# Mutating a minibinder against the UPF0125 protein Ga0061063_0314

Let's begin with the surface that the binder covered: a patch of strands and neighbouring loops on Ga0061063_0314, a UPF0125 protein from Pseudomonadota. It offered two tyrosines, some small residues and exposed backbone, with charges of both signs scattered around them. Every structure and every effect on binding that I describe was computed, and none was measured.

The target sequence: MTETIRVEVACALPDRQRLVALQVPLGTTVAEAVSRAGMAALFPELDIPALKLGIYGKVVPPTTVLQAGDRVELYRPLKADPKEVRRQRVEANRGGRQPASANPAAAPK

The starting minibinder, 91 residues long: SEEERQAIFLFYAQFQDIYERPDLSEKAKIKLIKILAKFAAKNPKLAKLAKNFFSLSEEEKKKFFAELHKELSQEERKKLFKELEEVAENQ

Here is the predicted structure of the unmutated complex.
Amino acid sequence: MTETIRVEVACALPDRQRLVALQVPLGTTVAEAVSRAGMAALFPELDIPALKLGIYGKVVPPTTVLQAGDRVELYRPLKADPKEVRRQRVEANRGGRQPASANPAAAPK
Amino acid sequence: SEEERQAIFLFYAQFQDIYERPDLSEKAKIKLIKILAKFAAKNPKLAKLAKNFFSLSEEEKKKFFAELHKELSQEERKKLFKELEEVAENQ
């Protein structure tokens, strides 16, 4: 006695989108629908479990329970700015703690 | 936000799949225009664009749906899609 609802799962590429329609049991979560849609096979370059998820343009937790007619949206991660990546590599050793061997100013713990 | 940009793109792309159907009748196009104008009614600029929707360039259509997405609530976006899809499926 399992009632099903129709939902959709969609993800965009820069020049196209993919949409999969599913019948899922009542109580199915956003994350479960994404798994059932087989998005990992359609987008093997994406880390599907790590993506932010939405419903008609609103970001939602993966545990959100679906309603009939919902469309789940997978949001691809923002690519790193190449200039930002290069700058981040320059800052090695910035967070080192001063050893307590230095005398009076560093020792008062 | 990047999520908003991708949501807007998916919104546009989903309607593009509807309005670019090669079998879309003239009666269906008229119904699509009426639905778009109804949902855009609160913004006179968007409502005017909706009345001429099929004459817009693709760039203009993308901008139209980007602005419409921002005007509509989550529930209104869901209702809009449902109404447009029903027109295309029932022709």

The binder's first helix lay across target Tyr75, Ala12 and Gln17, while its fifth helix met the loops around target Tyr56 and Asp70. Each round tested a mutation against the parent, the best design up to that point.

## Round 1: E2A

Binder Glu2, at the start of the first helix, rested against target Leu78. The E2A variant was predicted to bind about as strongly as the parent. Alanine still reached Leu78, suggesting that this contact did not need the acidic group. Binder Ala13 lost touch with target Gln17, and the parent was retained.

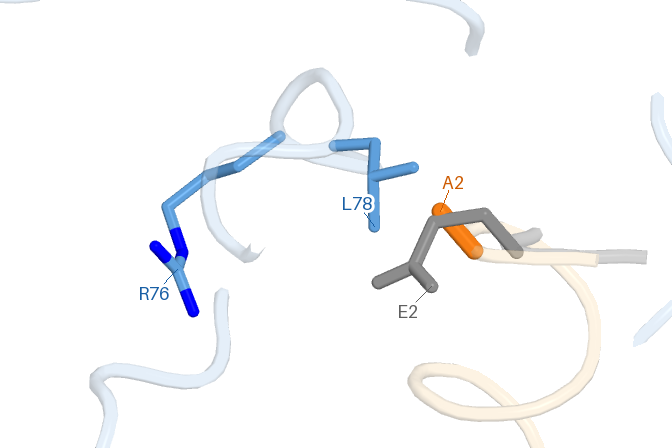
E2A beside target Arg76 and Leu78, with the old side chain in gray, the new one in orange and target residues in blue. These views use one predicted model apiece and draw its polar contacts as dashes; only those that persist from model to model count as bonds in the text.

## Round 2: A7D

Further along that helix, binder Ala7 sat against target Tyr75. In the prediction, A7D seemed to diminish affinity greatly, and the binder could not be placed reliably. A spot that suited a methyl group probably had little room for a carboxylate and the water it needs.

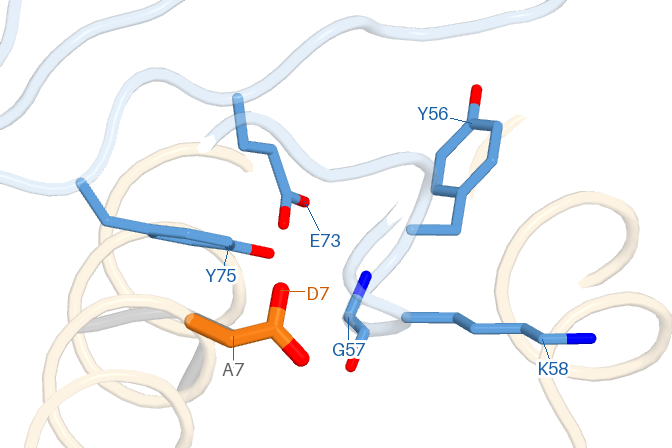
A7D laid onto the parent's pose, near target Gly57, Glu73 and Tyr75.

## Round 3: R77F

In the fifth helix, binder Arg77 lay against target Tyr56 and hydrogen-bonded to its backbone. Versus the parent, R77F was predicted to bind far worse. No trustworthy arrangement emerged. A phenyl ring can stack on tyrosine but cannot donate that hydrogen bond, which may explain the loss.

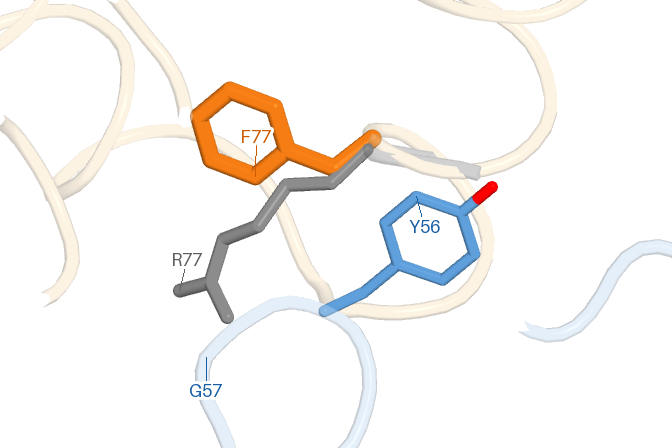
R77F laid onto the parent's pose, beside target Tyr56 and Gly57.

## Round 4: K78Q

Next door, binder Lys78 touched target Tyr56 and Gly69, hydrogen-bonded to the backbone of Ala68 and formed a salt bridge with Asp70. With K78Q, the complex was expected to form much less readily, and its geometry became uncertain. Glutamine is shorter and neutral, so it presumably could not replace lysine's combination of reach and charge.

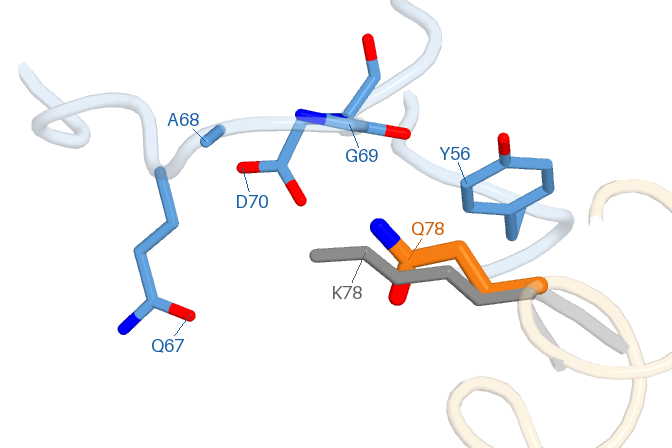
K78Q laid onto the parent's pose, with target Tyr56, Ala68, Gly69 and Asp70.

## Round 5: F81L

One turn later, binder Phe81 only grazed target Glu8 and Tyr56. Compared with the parent, the binder carrying F81L showed a loss of predicted affinity. Leucine settled against Tyr56, but binder Lys78 lost contact with target Gly69. The larger ring may have helped to seat the fifth helix.

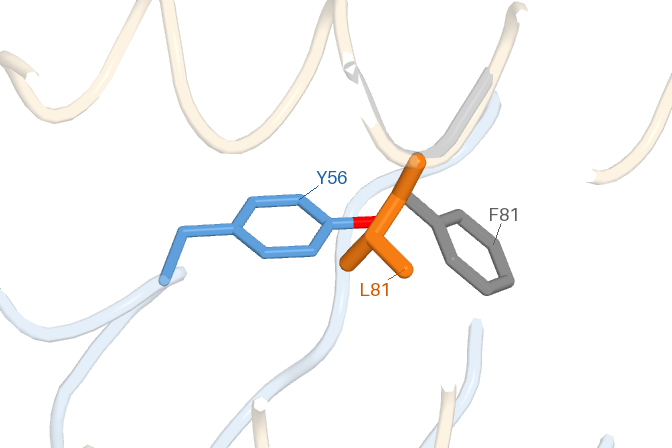
F81L beside target Tyr56, with the parent laid onto the new pose.

## Round 6: R77M

Back at binder Arg77, the contacts at stake were again packing against target Tyr56 and a bond to its backbone. The R77M variant was predicted to bind far less strongly, with no dependable placement. Methionine is long and flexible, yet it fared like phenylalanine, suggesting that hydrophobic contact could not substitute for arginine's charged, hydrogen-bonding tip.

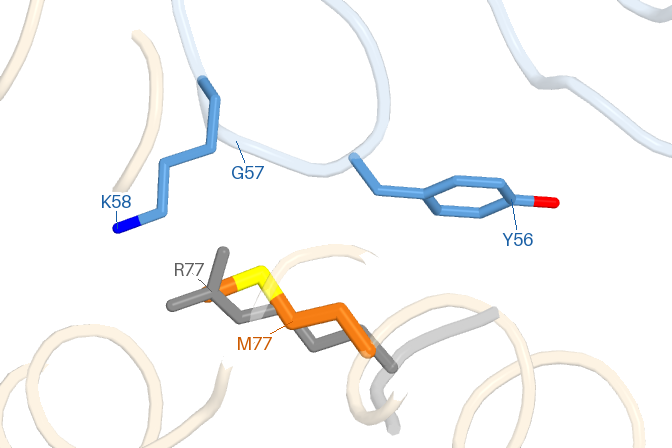
R77M with target Tyr56, Gly57 and Lys58.

## Round 7: F9R

In the first helix, binder Phe9 leaned on target Ala12. F9R seemed to leave computed affinity about intact. Arginine merely brushed target Ala12, Leu13 and Pro14, so close aromatic packing was apparently dispensable here. The parent kept its phenylalanine.

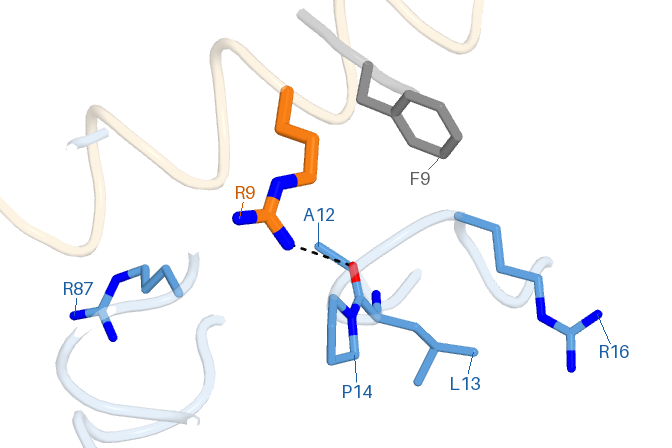
F9R near target Ala12, Leu13, Pro14 and Arg16.

## Round 8: A7V

This mutation enlarged binder Ala7, the neighbour of target Tyr75, without adding charge. Versus the parent, A7V bound far worse in the prediction, and no convincing complex appeared. Since both valine and aspartate fared badly, lack of space was the simplest shared explanation.

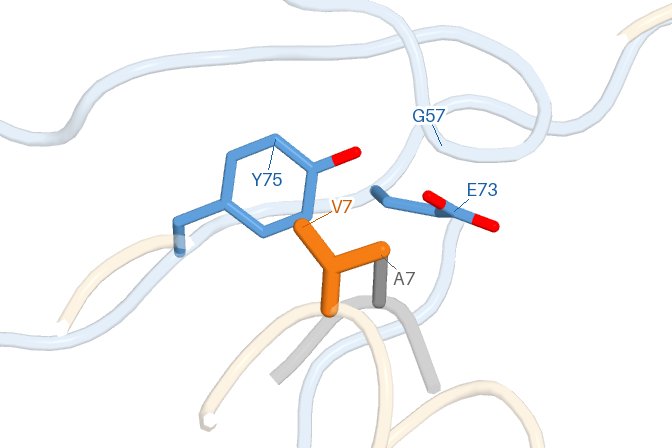
A7V among target Gly57, Glu73 and Tyr75.

## Round 9: K78Y

Here tyrosine replaced binder Lys78, which had reached past target Tyr56 to Ala68 and Asp70. After K78Y, the complex was predicted to form far less readily. The binder's position was again unresolved. As with glutamine, the ability to hydrogen-bond seemed insufficient without a positive charge on a slender chain.

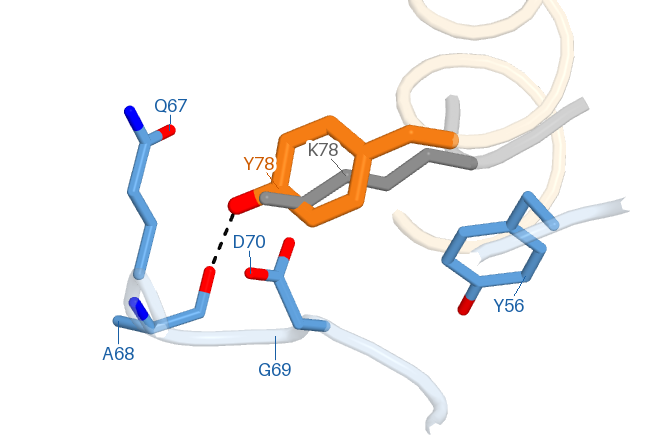
K78Y with target Tyr56, Ala68, Gly69 and Asp70.

## Round 10: Q14R

Binder Gln14, in the first helix, lay against target Arg71 and hydrogen-bonded to it. Compared with the parent, the binder carrying Q14R showed a gain in predicted affinity and became the new parent.

Arginine formed a salt bridge with target Glu8 and packed against Leu19 and Arg71, while the backbone of binder Leu10 gained a hydrogen bond to target Arg71. The new charge pair and packing probably outweighed any repulsion from nearby target Arg6.

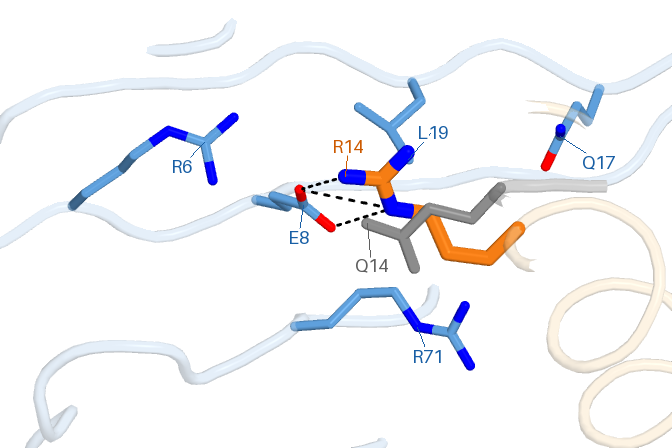
Q14R among target Arg6, Glu8, Leu19 and Arg71.

## Round 11: F11V

Binder Phe11, in the same helix, made only glancing contact with target Arg71. The F11V variant was expected to bind much less strongly than its parent. Valine made no lasting target contact, and other interactions disappeared: binder Phe9 with target Arg16, the binder's Leu10 backbone with target Arg71, and binder Asp17 with target Gln17. The ring may have supported the helix in a position that served its neighbours.

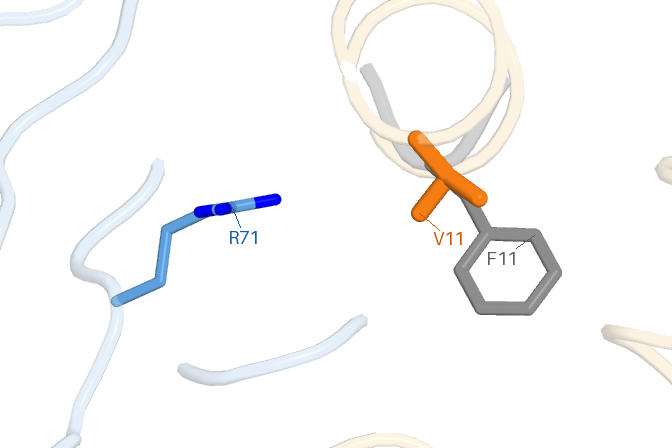
F11V beside target Arg71.

## Round 12: L10D

Besides its backbone bond to target Arg71, binder Leu10 nestled against target Ala12 and Glu73. L10D seemed to diminish modelled affinity sharply, leaving no reliable bound structure. Aspartate likely sacrificed hydrophobic packing on the strands while bringing a negative charge up to Glu73.

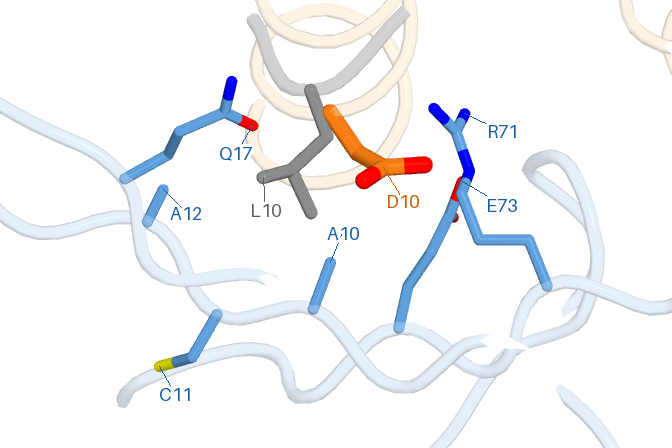
L10D laid onto the parent's pose, near target Ala12, Arg71 and Glu73.

## Round 13: E4R

Binder Glu4, early in the first helix, had no consistent contact with the target. Versus the parent, E4R was predicted to bind better, and it was carried forward alongside Q14R.

Arginine made no consistent contact either. Binder Phe9 gained contact with target Asp15, while binder Leu10 lost its backbone bond to target Arg71. These shifts did not clearly explain the gain, though the charge reversal might have acted at long range or within the binder.

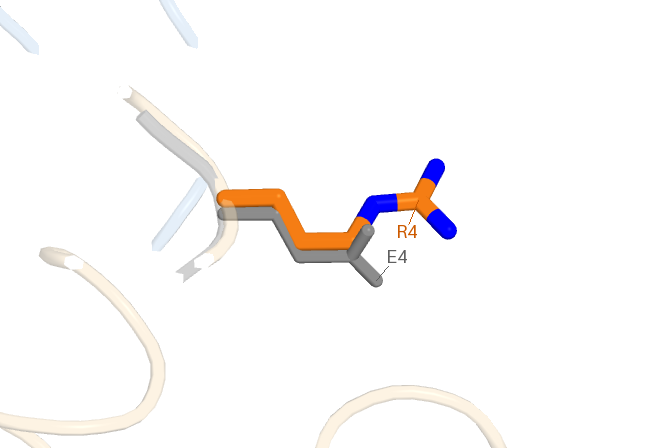
E4R, with no target residue close enough to be drawn.

## Round 14: F9Y

Binder Phe9 now lay against target Ala12, Asp15 and Arg16. With the hydroxyl added by F9Y, the complex was expected to form less readily. Tyrosine kept only the Ala12 contact, and binder Ala13 and Asp17 both let go of target Gln17. Flexible arginine had been tolerated in an earlier parent, so the difficulty may have been fitting a hydroxyl on a rigid ring, more than polarity itself.

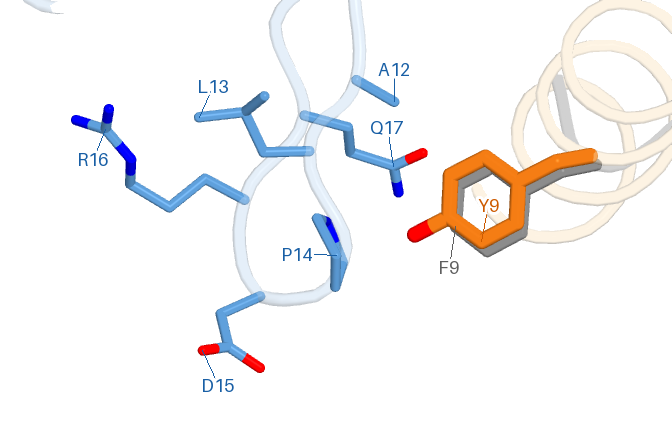
F9Y beside target Ala12, Asp15, Arg16 and Gln17.

## Round 15: Q6V

Binder Gln6, in the first helix, ran along target Tyr75 and Arg76 and hydrogen-bonded to the Arg76 backbone. Relative to the parent, the binder carrying Q6V showed a large loss of predicted affinity. It could not be positioned with confidence. Valine's short, branched side chain cannot make that bond and suits helices poorly, and either could have mattered.

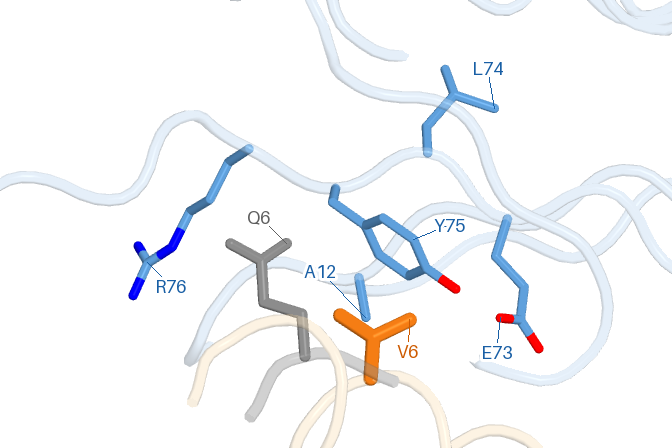
Q6V with target Glu73, Tyr75 and Arg76.

## Round 16: D17Y

Further down that helix, binder Asp17 hydrogen-bonded to target Gln17. The D17Y variant was computed to bind far less strongly. Tyrosine found no stable partner on the target, probably because its bulky ring could not put a polar group where the short aspartate had held one.

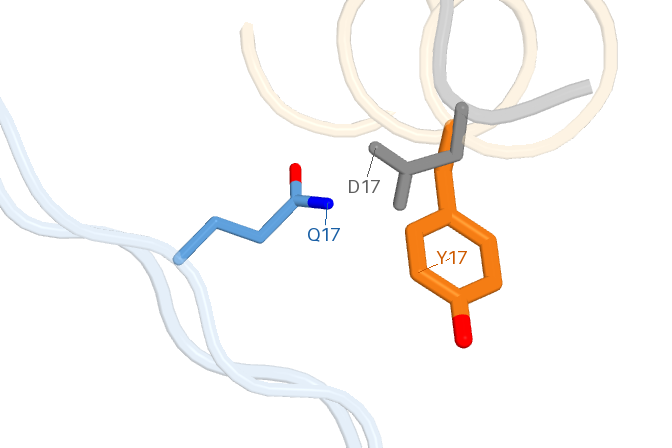
D17Y beside target Gln17.

## Round 17: H69Q

From the fourth helix, binder His69 lightly touched target Tyr56 and Gly57. H69Q seemed to diminish predicted affinity. Glutamine skimmed only Gly57, while binder Ala7 gained contact with that same target glycine and binder Leu10 lost contact with target Gln17. The binder may have shifted a little, but the contacts gave no clear cause.

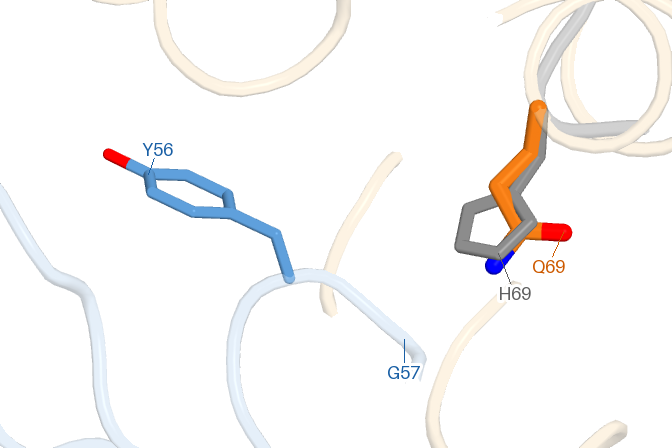
H69Q near target Tyr56 and Gly57, with the parent laid onto the new pose.

## E4R/Q14R and what the target wants

The best design overall was E4R/Q14R. It was predicted to bind far better than the starting design, and its interface was modelled with confidence.

Its sequence: SEERRQAIFLFYARFQDIYERPDLSEKAKIKLIKILAKFAAKNPKLAKLAKNFFSLSEEEKKKFFAELHKELSQEERKKLFKELEEVAENQ

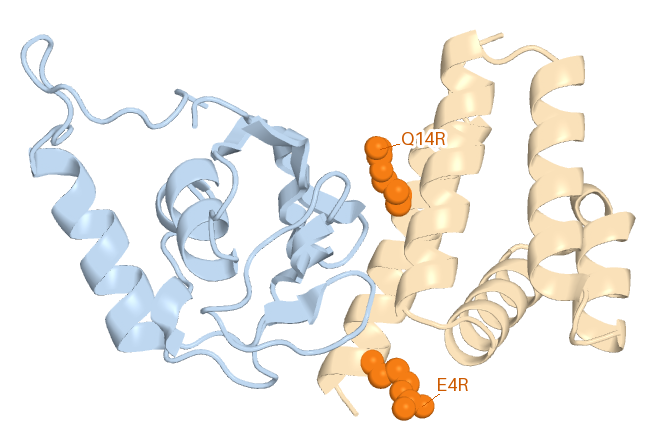
The whole E4R/Q14R complex, with the target in pale blue, the binder in pale orange and the mutated side chains as orange spheres.

So what would you give this target? On the binder's first helix, the predictions favored a small Ala7 against target Tyr75 and a hydrophobic Leu10 over target Ala12 and Glu73. Around these they favored polar side chains of suitable reach: Gln6 for the backbone of target Arg76, Arg14 for target Glu8, and Asp17 for target Gln17. On the fifth helix they favored long, positive hydrogen-bond donors, with Arg77 at the backbone of target Tyr56 and Lys78 at target Ala68 and Asp70.

The predictions also preferred binder Arg4, Phe11, His69 and Phe81 to the alternatives tried, despite little or no direct contact. Binder position 2 tolerated alanine, and position 9 tolerated arginine but not tyrosine. The changes to avoid in the binder, by these predictions, were added bulk at position 7, an acid at position 10, valine in place of the ring at position 11, and replacements that gave up the polar contacts at positions 6, 17, 77 and 78.